# Substitutions in a minibinder against a DMP19 domain protein

The target is the DNA mimic protein DMP19 C-terminal domain-containing protein from Paenibacillus.

Target sequence: MSNPKANINTWFPKESSTLSAEEIVDSVCSSIYEPENAAAREDVLKSPGFLREIMLLIDLDTELTMNGILGFLENSSGRYLLETIQALQHIGAAEDAEILEQIYQQLEITPAQRIKSPGLHEVSSFQDRYILNAEVLDGILRLSEALYLNTPDRNIFDNLVGYLSANRHLLDEELKKYSW

Starting binder sequence: MKRERRFRIIKRDLRLLPRGFSYLDKLVKEFRELIENGENEEEIRVILKYIEQSAKNIAKLFKMFLELVFKVIRER

Here is the predicted structure of the unmutated complex.
């Protein structure tokens, strides 16, 4: 085990300290789904920090776009639901954080379904899905219609870029830990 | 001001589109199994909602891509 920590040098077209915050987010978005980056992505997801928040918010956007709220909750992104809510709060996307918090509360209605953490086990059949109640499902779908993807006035990536810019030195220090 | 999807995000969506189809295919197989096993109305209603959501998202992506591509082409 020569390098147990993630190395992300290939994620950026040049040293990340020379990139704008927007360019950093764009570069992560372009990189994290490459198959060769799967191990580094997993290591970053386990390490609290700015890079994890960037990845969590990119994953939120990806899953909402591809599969909707149900896919976000069911796939590996759902493993980090609470951390995703916290990331939205940190960047000032308060409306979207509140919507996901309300969705989280709907998942608490059925304790047996709540024992299965989102994204922690393989879903191989309908009976493995933790949302098996149509009324809870309808509530979650209705709440999700108010998320930023469905409104012209909100863009969580504008919030994220502003947050990263305001914390630029700390971001740069963190990214150096991954650039060996 | 940042209302348009950027080209990189569209490229991400196209790259990841096979995951959306794979997810939908899985849901349809589960629906077929429920029907073949005589499962109850509630389970059928739930799986159909999953399928509807997945299919709507895929359709929305193609509509969005088509509109953006046509705008770019016409402006040239």
């Amino acid at each position: 085990m020569s390098n147990p920590k993630a190395n992300i040098n290939t994620w950026f077209p040049k040293e990340s300290s020379t990139l704008s915050a927007e360019e950093i987010v764009d570069s992560v978005c372009s990189s994290i789904y490459e198959p060769e980056n799967a191990a580094a992505r997993e290591d970053v997801l386990k390490s609290p920090g700015f890079l994890r928040e960037i990845m969590l918010l990119i994953d939120l956007d990806t899953e909402l776009t591809m599969n909707g709220i149900l896919g976000f909750l069911e796939n590996s992104s759902g493993r980090y639901l609470l951390e995703t809510i916290q990331a939205l709060q940190h960047i000032g996307a308060a409306e979207d954080a509140e919507i996901l918090e309300q969705i989280y509360q709907q998942l608490e209605i059925t304790p047996a379904q709540r024992i299965k953490s989102p994204g922690l086990h393989e879903v191989s059949s309908f009976q493995d899905r933790y949302i098996l109640n149509a009324e809870v499902l309808d509530g979650i779908l209705r709440l999700s219609e108010a998320l930023y993807l469905n409104t012209p006035d909100r863009n969580i990536f504008d919030n994220l870029v502003g947050y990263l810019s305001a914390n630029r030195h700390l971001l740069d220090e963190e990214l150096k830990k991954y650039s060996w | 001001m940042k209302r348009e999807r950027r080209f990189r995000i569209i490229k991400r969506d196209l790259r990841l589109l096979p995951r959306g189809f794979s997810y939908l295919d899985k849901l349809v197989k589960e629906f077929r199994e429920l029907i073949e096993n005589g499962e109850n109305e509630e389970e059928i209603r739930v799986i159909l909602k999953y399928i509807e959501q997945s299919a709507k998202n895929i359709a929305k992506l193609f509509k969005m891509f088509l509109e953006l591509v046509f705008k770019v082409i016409r402006e040239r």

All structures and binding outcomes here are computed predictions rather than measurements.

## 1. M64K

What happens when M64K puts a positive charge on the binder's second helix?

Result: Predicted binding is about the same, and the starting design remains the baseline. Binder Met64 has no consistent target contact, and lysine only grazes target Thr65, which suggests a peripheral position.

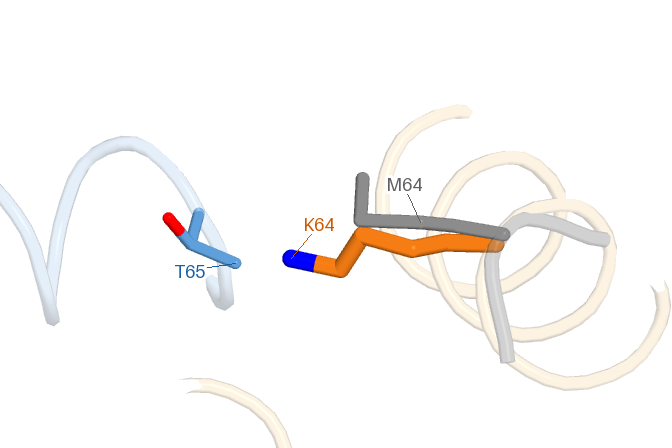
M64K beside target Thr65, with the old side chain gray, the new one orange and the target blue. Only one of the repeated predictions is pictured each time, with dashes for its possible hydrogen bonds; the text counts only contacts that most of the models share.

## 2. R45K/Q53H

R45K/Q53H exchanges one positive residue for another and an amide for a ring, both on helix 2. How does this variant fare?

Result: The calculation shows no real preference, so neither substitution is kept. Binder position 45 loses a marginal contact with target Ala134. His53 retains glutamine's contact with target Leu141, adds Gly68 and Leu70, and hydrogen-bonds to the Ile69 backbone. Extra contacts need not bring a benefit.

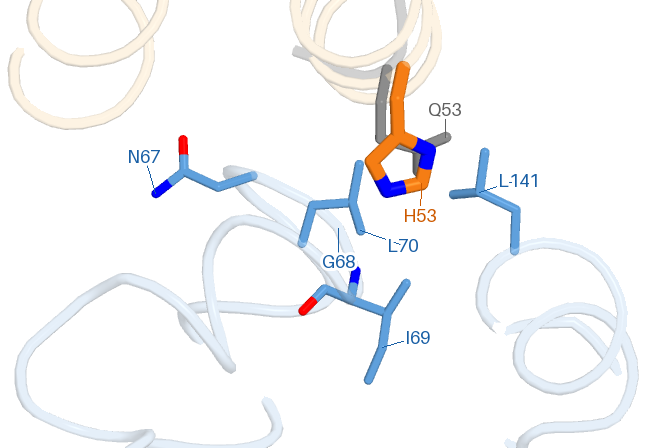
Q53H among target Gly68, Ile69, Leu70 and Leu141.

## 3. E33D

Does shortening an acidic side chain on helix 1, with E33D, matter?

Result: The substitution is computed to be neutral, and the baseline stays. Neither side chain steadily engages the target, and the charge is conserved, which probably explains the indifference.

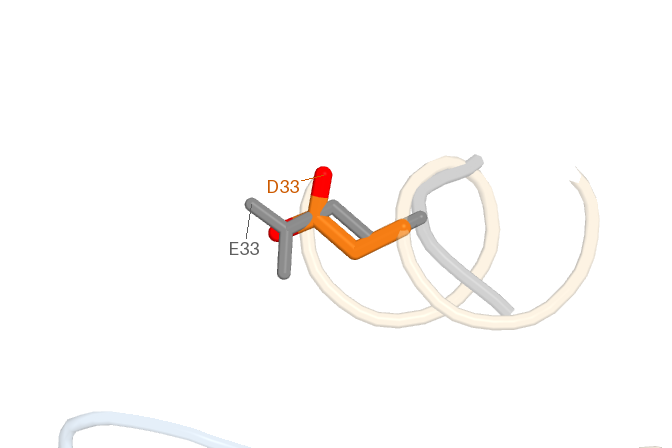
E33D, with no target residue near enough to draw.

## 4. L61I

L61I moves a hydrophobic branch closer to the backbone of helix 2. What would you expect?

Result: The modelled interface is about as good as before, and leucine stays. Both isomers rest against target Thr65 and Met66, so this patch seems undemanding about shape.

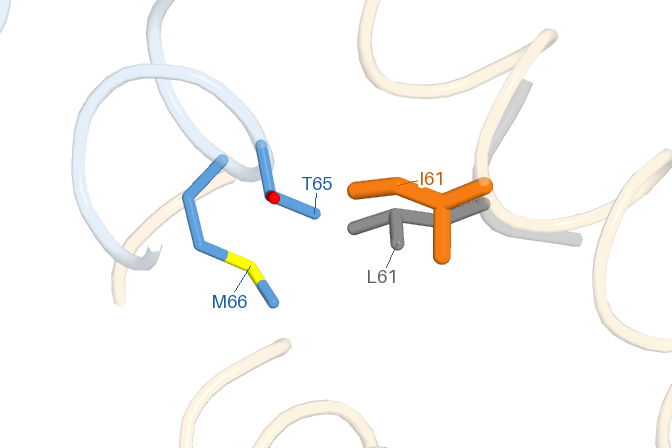
L61I beside target Thr65 and Met66.

## 5. K49I

What does K49I do by replacing a charge on helix 2 with a hydrophobic side chain?

Result: This variant is a better predicted binder and becomes the baseline. Binder Lys49 lies against target Leu137 and forms a salt bridge with Asp138. Isoleucine gives up the bridge and sits on Ala134 and Leu137. Covering these nonpolar residues plausibly outweighs an ion pair that must compete with water. Elsewhere, binder Val46 gains contact with target Leu132, and binder Gln53 bonds to the target's Asn67 backbone.

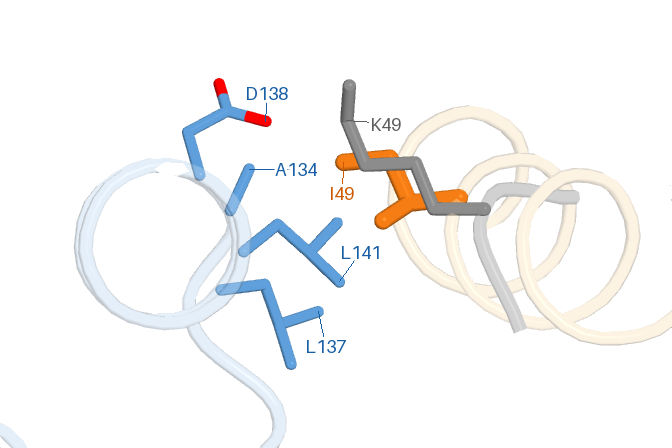
K49I with target Ala134, Leu137, Asp138 and Leu141.

## 6. R5Y/L34R

R5Y/L34R removes an arginine early in helix 1 and adds one much farther along. Which way does the balance go?

Result: The pair is disfavored by the calculation and dropped. Binder Arg5 forms salt bridges with target Glu22 and Asp158 and touches Phe157, whereas tyrosine merely leans on Glu22. Binder Leu34 contacts target Phe126, but arginine only brushes Gln127. Either loss could be responsible.

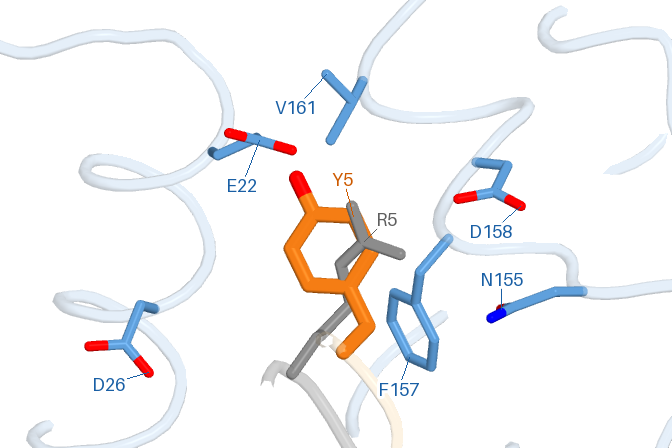
R5Y near target Glu22, Phe157 and Asp158.

## 7. Q53H

How does Q53H behave alone, now that the baseline carries Ile49?

Result: Predicted binding hardly moves, so glutamine stays. Here binder Gln53 hydrogen-bonds to the target backbone at Asn67, Ile69 and Leu70. Histidine keeps the Ile69 bond and the packing against Gly68, Leu70 and Leu141, apparently enough to stand in for it.

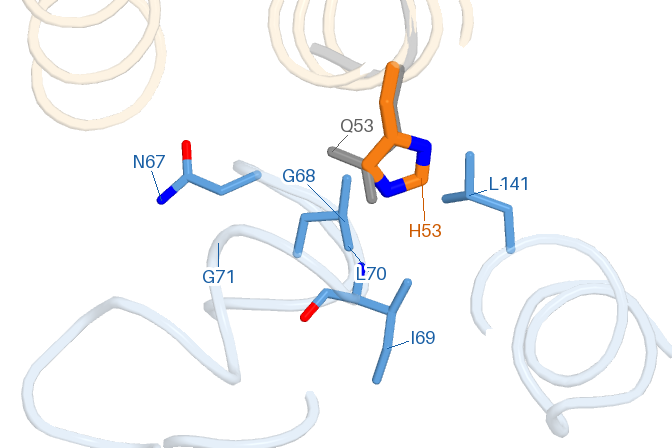
Q53H beside target Asn67 through Gly71 and Leu141.

## 8. K26Y

What follows when K26Y swaps a flexible lysine on helix 1 for an aromatic ring?

Result: The modelled interface deteriorates, and lysine is retained. Binder Lys26 hydrogen-bonds to the backbone of target Val123, while tyrosine only skims Val123, Ser125 and Arg129. The salt bridge from binder Glu30 to target Arg129 also disappears, suggesting that the ring disturbs its neighbors.

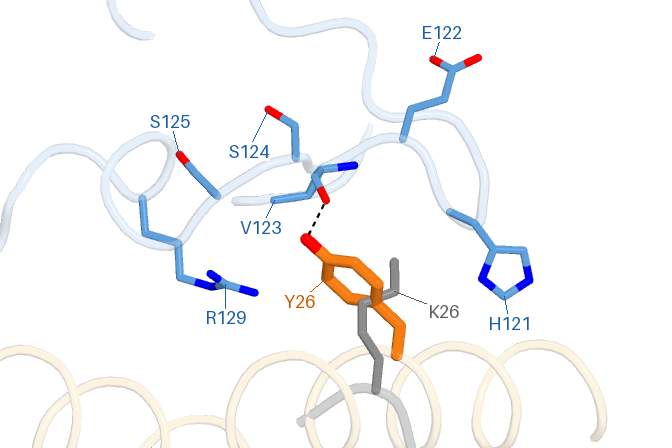
K26Y near target Val123, Ser125 and Arg129.

## 9. L61Y

And if tyrosine goes on helix 2 instead, as L61Y?

Result: The calculation rates it level with the baseline, which is unchanged. Like leucine and isoleucine, tyrosine meets target Thr65 and Met66. There appears to be room for bulk, but no reward for it.

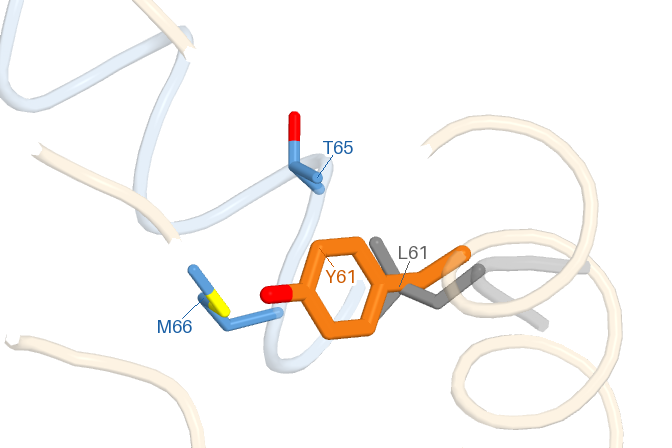
L61Y with target Thr65 and Met66.

## 10. Y50V

Y50V trades a ring on helix 2 for a small branched side chain. What is the effect?

Result: The substitution is predicted to impair binding and is set aside. Binder Tyr50 lies against target Leu70, Arg129 and Leu137 and hydrogen-bonds to the Ile131 backbone. Valine contacts Leu70 and Phe126, but has no hydroxyl and is probably too short to span the same site.

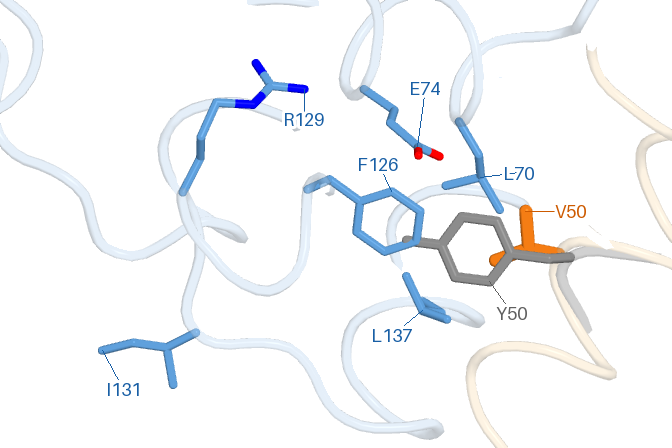
Y50V among target Leu70, Phe126, Arg129, Ile131 and Leu137.

## 11. L17F/Q53I

L17F/Q53I enlarges a hydrophobic residue on helix 1 and introduces another on helix 2. How does the model respond?

Result: This is a far poorer predicted binder, and the baseline stands. The variant cannot be placed reliably on the target, so its contacts are unknown. Binder Leu17 only grazes target Met66, whereas Gln53 makes hydrogen bonds that an isoleucine side chain cannot. Their loss is a plausible cause, but neither substitution is tested alone.

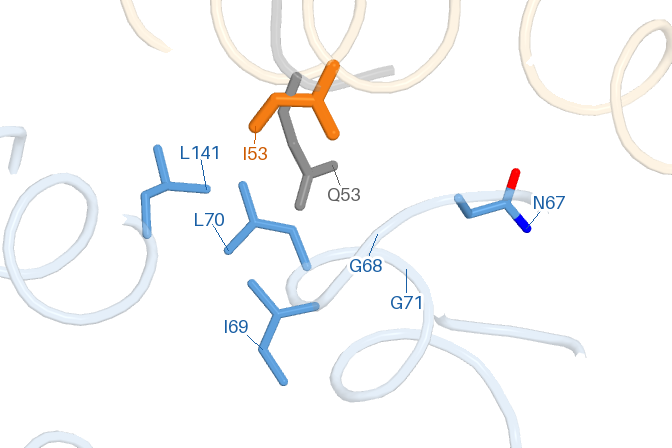
Q53I with target Asn67 through Gly71 and Leu141.

## 12. I47W

What comes of placing the largest side chain on helix 2, with I47W?

Result: It is computed to be strongly unfavorable and is discarded. Binder Ile47 touches target Phe126, while tryptophan meets Tyr130. Hydrogen bonds from binder Tyr50 and Gln53 to the target backbone at Ile131 and Asn67, respectively, vanish, so the added bulk may displace neighboring contacts.

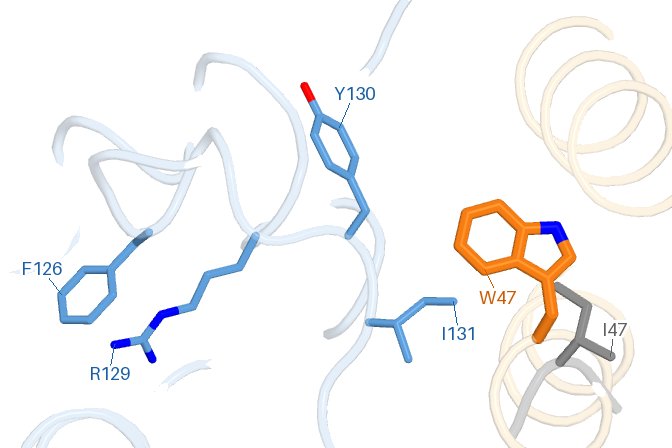
I47W beside target Phe126, Arg129, Tyr130 and Ile131.

## 13. I9L/E30P

I9L/E30P combines an isomer swap with a proline, both in helix 1. What is your guess?

Result: The calculation disfavors the variant, and neither change is kept. Binder Leu9 preserves contact with target Phe157 and adds Cys29. Pro30 touches target Leu120 and Phe126 but lacks glutamate's salt bridge to Arg129. Proline may also distort the helix, though the two substitutions cannot be separated.

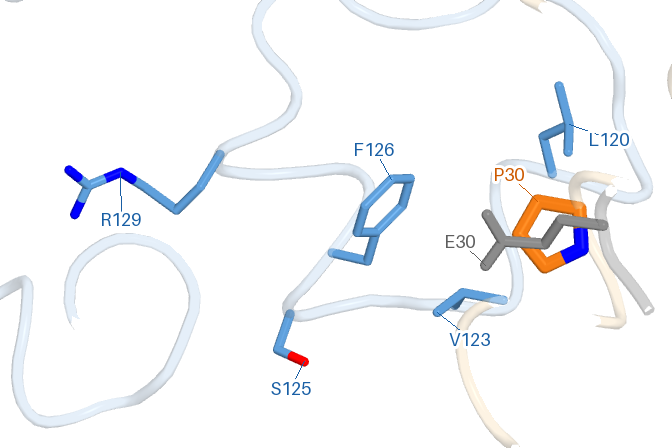
E30P near target Leu120, Ser125, Phe126 and Arg129.

## 14. Y50D

How does an acidic residue do at binder position 50, in Y50D?

Result: The modelled interface deteriorates sharply, so tyrosine stays. No dependable binding arrangement emerges. Aspartate removes the ring and would bring a charge near target Leu70 and Leu137, which may explain why it fares worse than nonpolar valine.

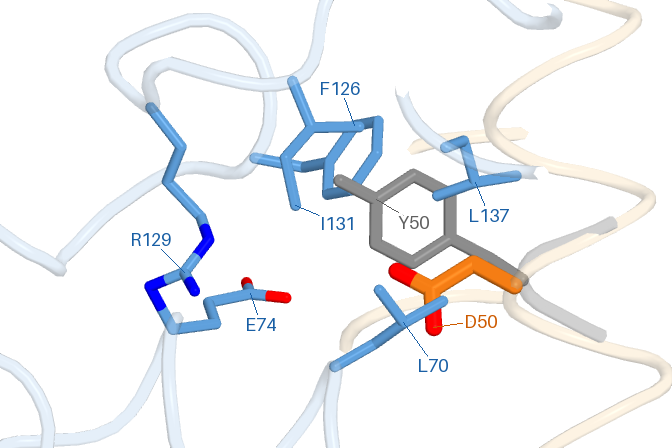
Y50D with target Leu70, Glu74, Arg129 and Leu137.

## 15. R45K/N57V

R45K/N57V pairs the earlier lysine swap with an amide-to-valine change on helix 2. Where does that lead?

Result: The pair is favored by the calculation, and both substitutions join the baseline. Binder Asn57 only skims the target from Leu64 to Gly68, whereas valine settles against Met66 and Asn67. Binder Lys45 makes no lasting contact. Closer packing at position 57 is a reasonable explanation, although no variant isolates N57V.

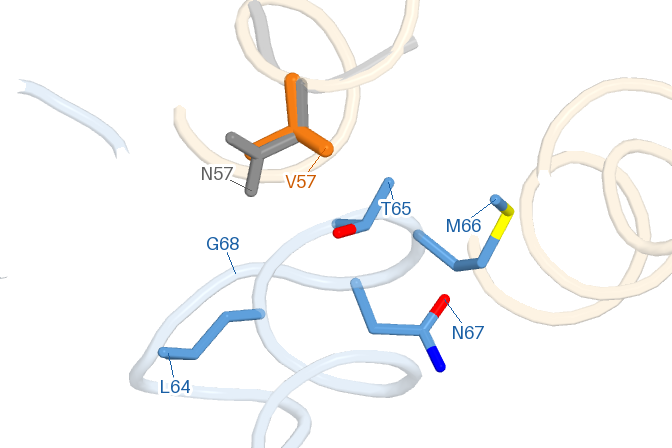
N57V along target Leu64 through Gly68.

## 16. L16A/L17R

What if adjacent leucines on helix 1 become alanine and arginine, in L16A/L17R?

Result: The variant is predicted to impair binding severely and is dropped. Binder position 16 exchanges target Met66 for Tyr33. Arg17 reaches target Thr62 and Met66 and forms a salt bridge with Glu63, yet binder Gln53 loses its bond to target Asn67 and its contact with Gly68. The new ion pair apparently cannot offset these rearrangements.

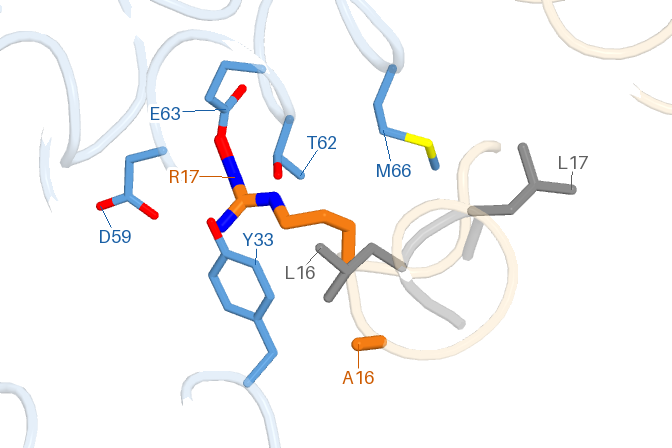
L16A/L17R, with the old binder laid onto the new pose, near target Tyr33, Thr62, Glu63 and Met66.

## 17. V57L

V57L lengthens the new valine by one carbon. Does it make a difference?

Result: Leucine gives a poorer predicted binder, so valine remains. Binder Leu57 keeps target Asn67 but loses Met66, and binder Gln53 no longer bonds to the target's Ile69 backbone. Shape seems to matter here as well as hydrophobicity.

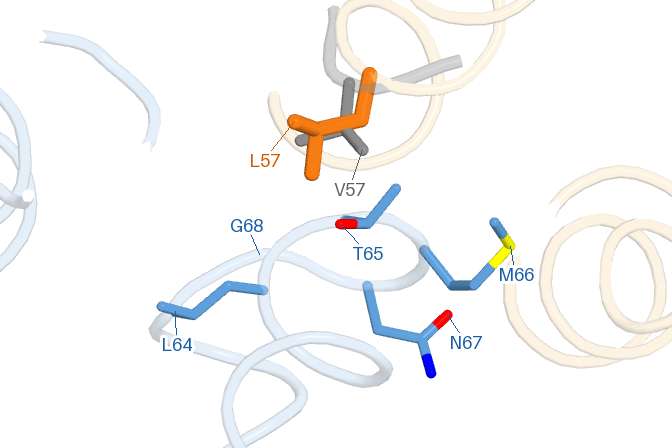
V57L beside target Leu64 through Gly68.

## 18. D13Y

What happens when D13Y replaces an acid on helix 1 with an aromatic residue?

Result: The modelled interface improves, and this variant becomes the baseline. Its direct contacts do not explain why: binder Asp13 lies against target Thr65 and Met66, while tyrosine scarcely reaches Thr65. The benefit may be indirect, since binder Arg12 gains a hydrogen bond to target Thr62, and binder Leu16 and Arg19 gain contacts with target Thr65 and Met66, respectively. Binder Arg5 and Arg8 each lose a salt bridge.

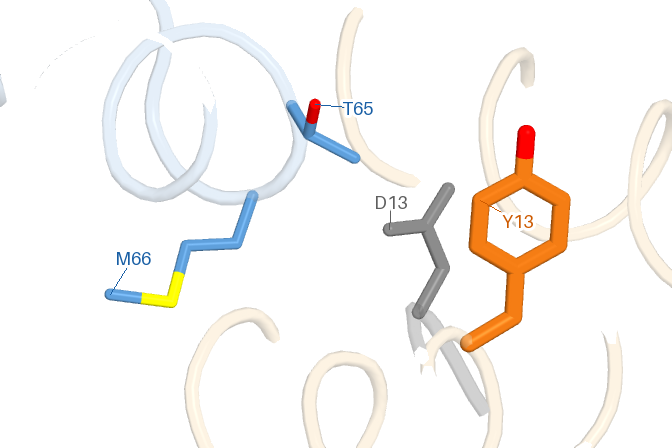
D13Y beside target Thr65 and Met66.

## What the predictions favor

The best design carries D13Y/R45K/K49I/N57V and is a far better predicted binder than the start, with a confidently modelled interface.

Final binder sequence: MKRERRFRIIKRYLRLLPRGFSYLDKLVKEFRELIENGENEEEIKVILIYIEQSAKVIAKLFKMFLELVFKVIRER

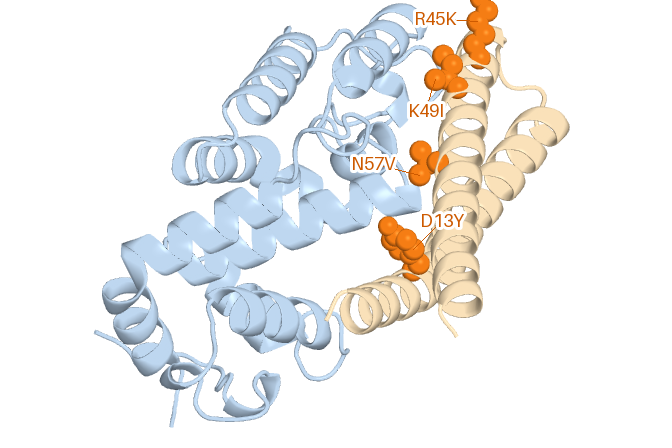
The final complex, with the target pale blue, the binder pale orange and side chains that differ from the start as orange spheres.

The predictions favor an interface built around binder helix 2. Position 50 prefers tyrosine, spanning target Leu70, Glu74, Arg129 and Leu137. Position 53 suits glutamine or histidine, both able to hydrogen-bond to the target backbone around Ile69 and Leu70. Branched hydrophobic residues flank them: Ile49 on target Ala134 and Leu137, and Val57 on target Met66 through Gly68.

On helix 1, tyrosine is favored over aspartate at position 13. The best design also keeps binder Leu16 against target Met66, Tyr23 bonded to target Glu74, and salt bridges from Arg12 and Glu30 to target Asp61 and Arg129, though none of these is tested alone. Binder positions 33, 61 and 64 tolerate the changes tried.

The calculations argue against valine or aspartate at binder position 50, tryptophan at 47, tyrosine at 26 and leucine at 57, as well as the pairs R5Y/L34R, L17F/Q53I, I9L/E30P and L16A/L17R. Overall, they favor close nonpolar packing that leaves Tyr50 and Gln53 seated on the target.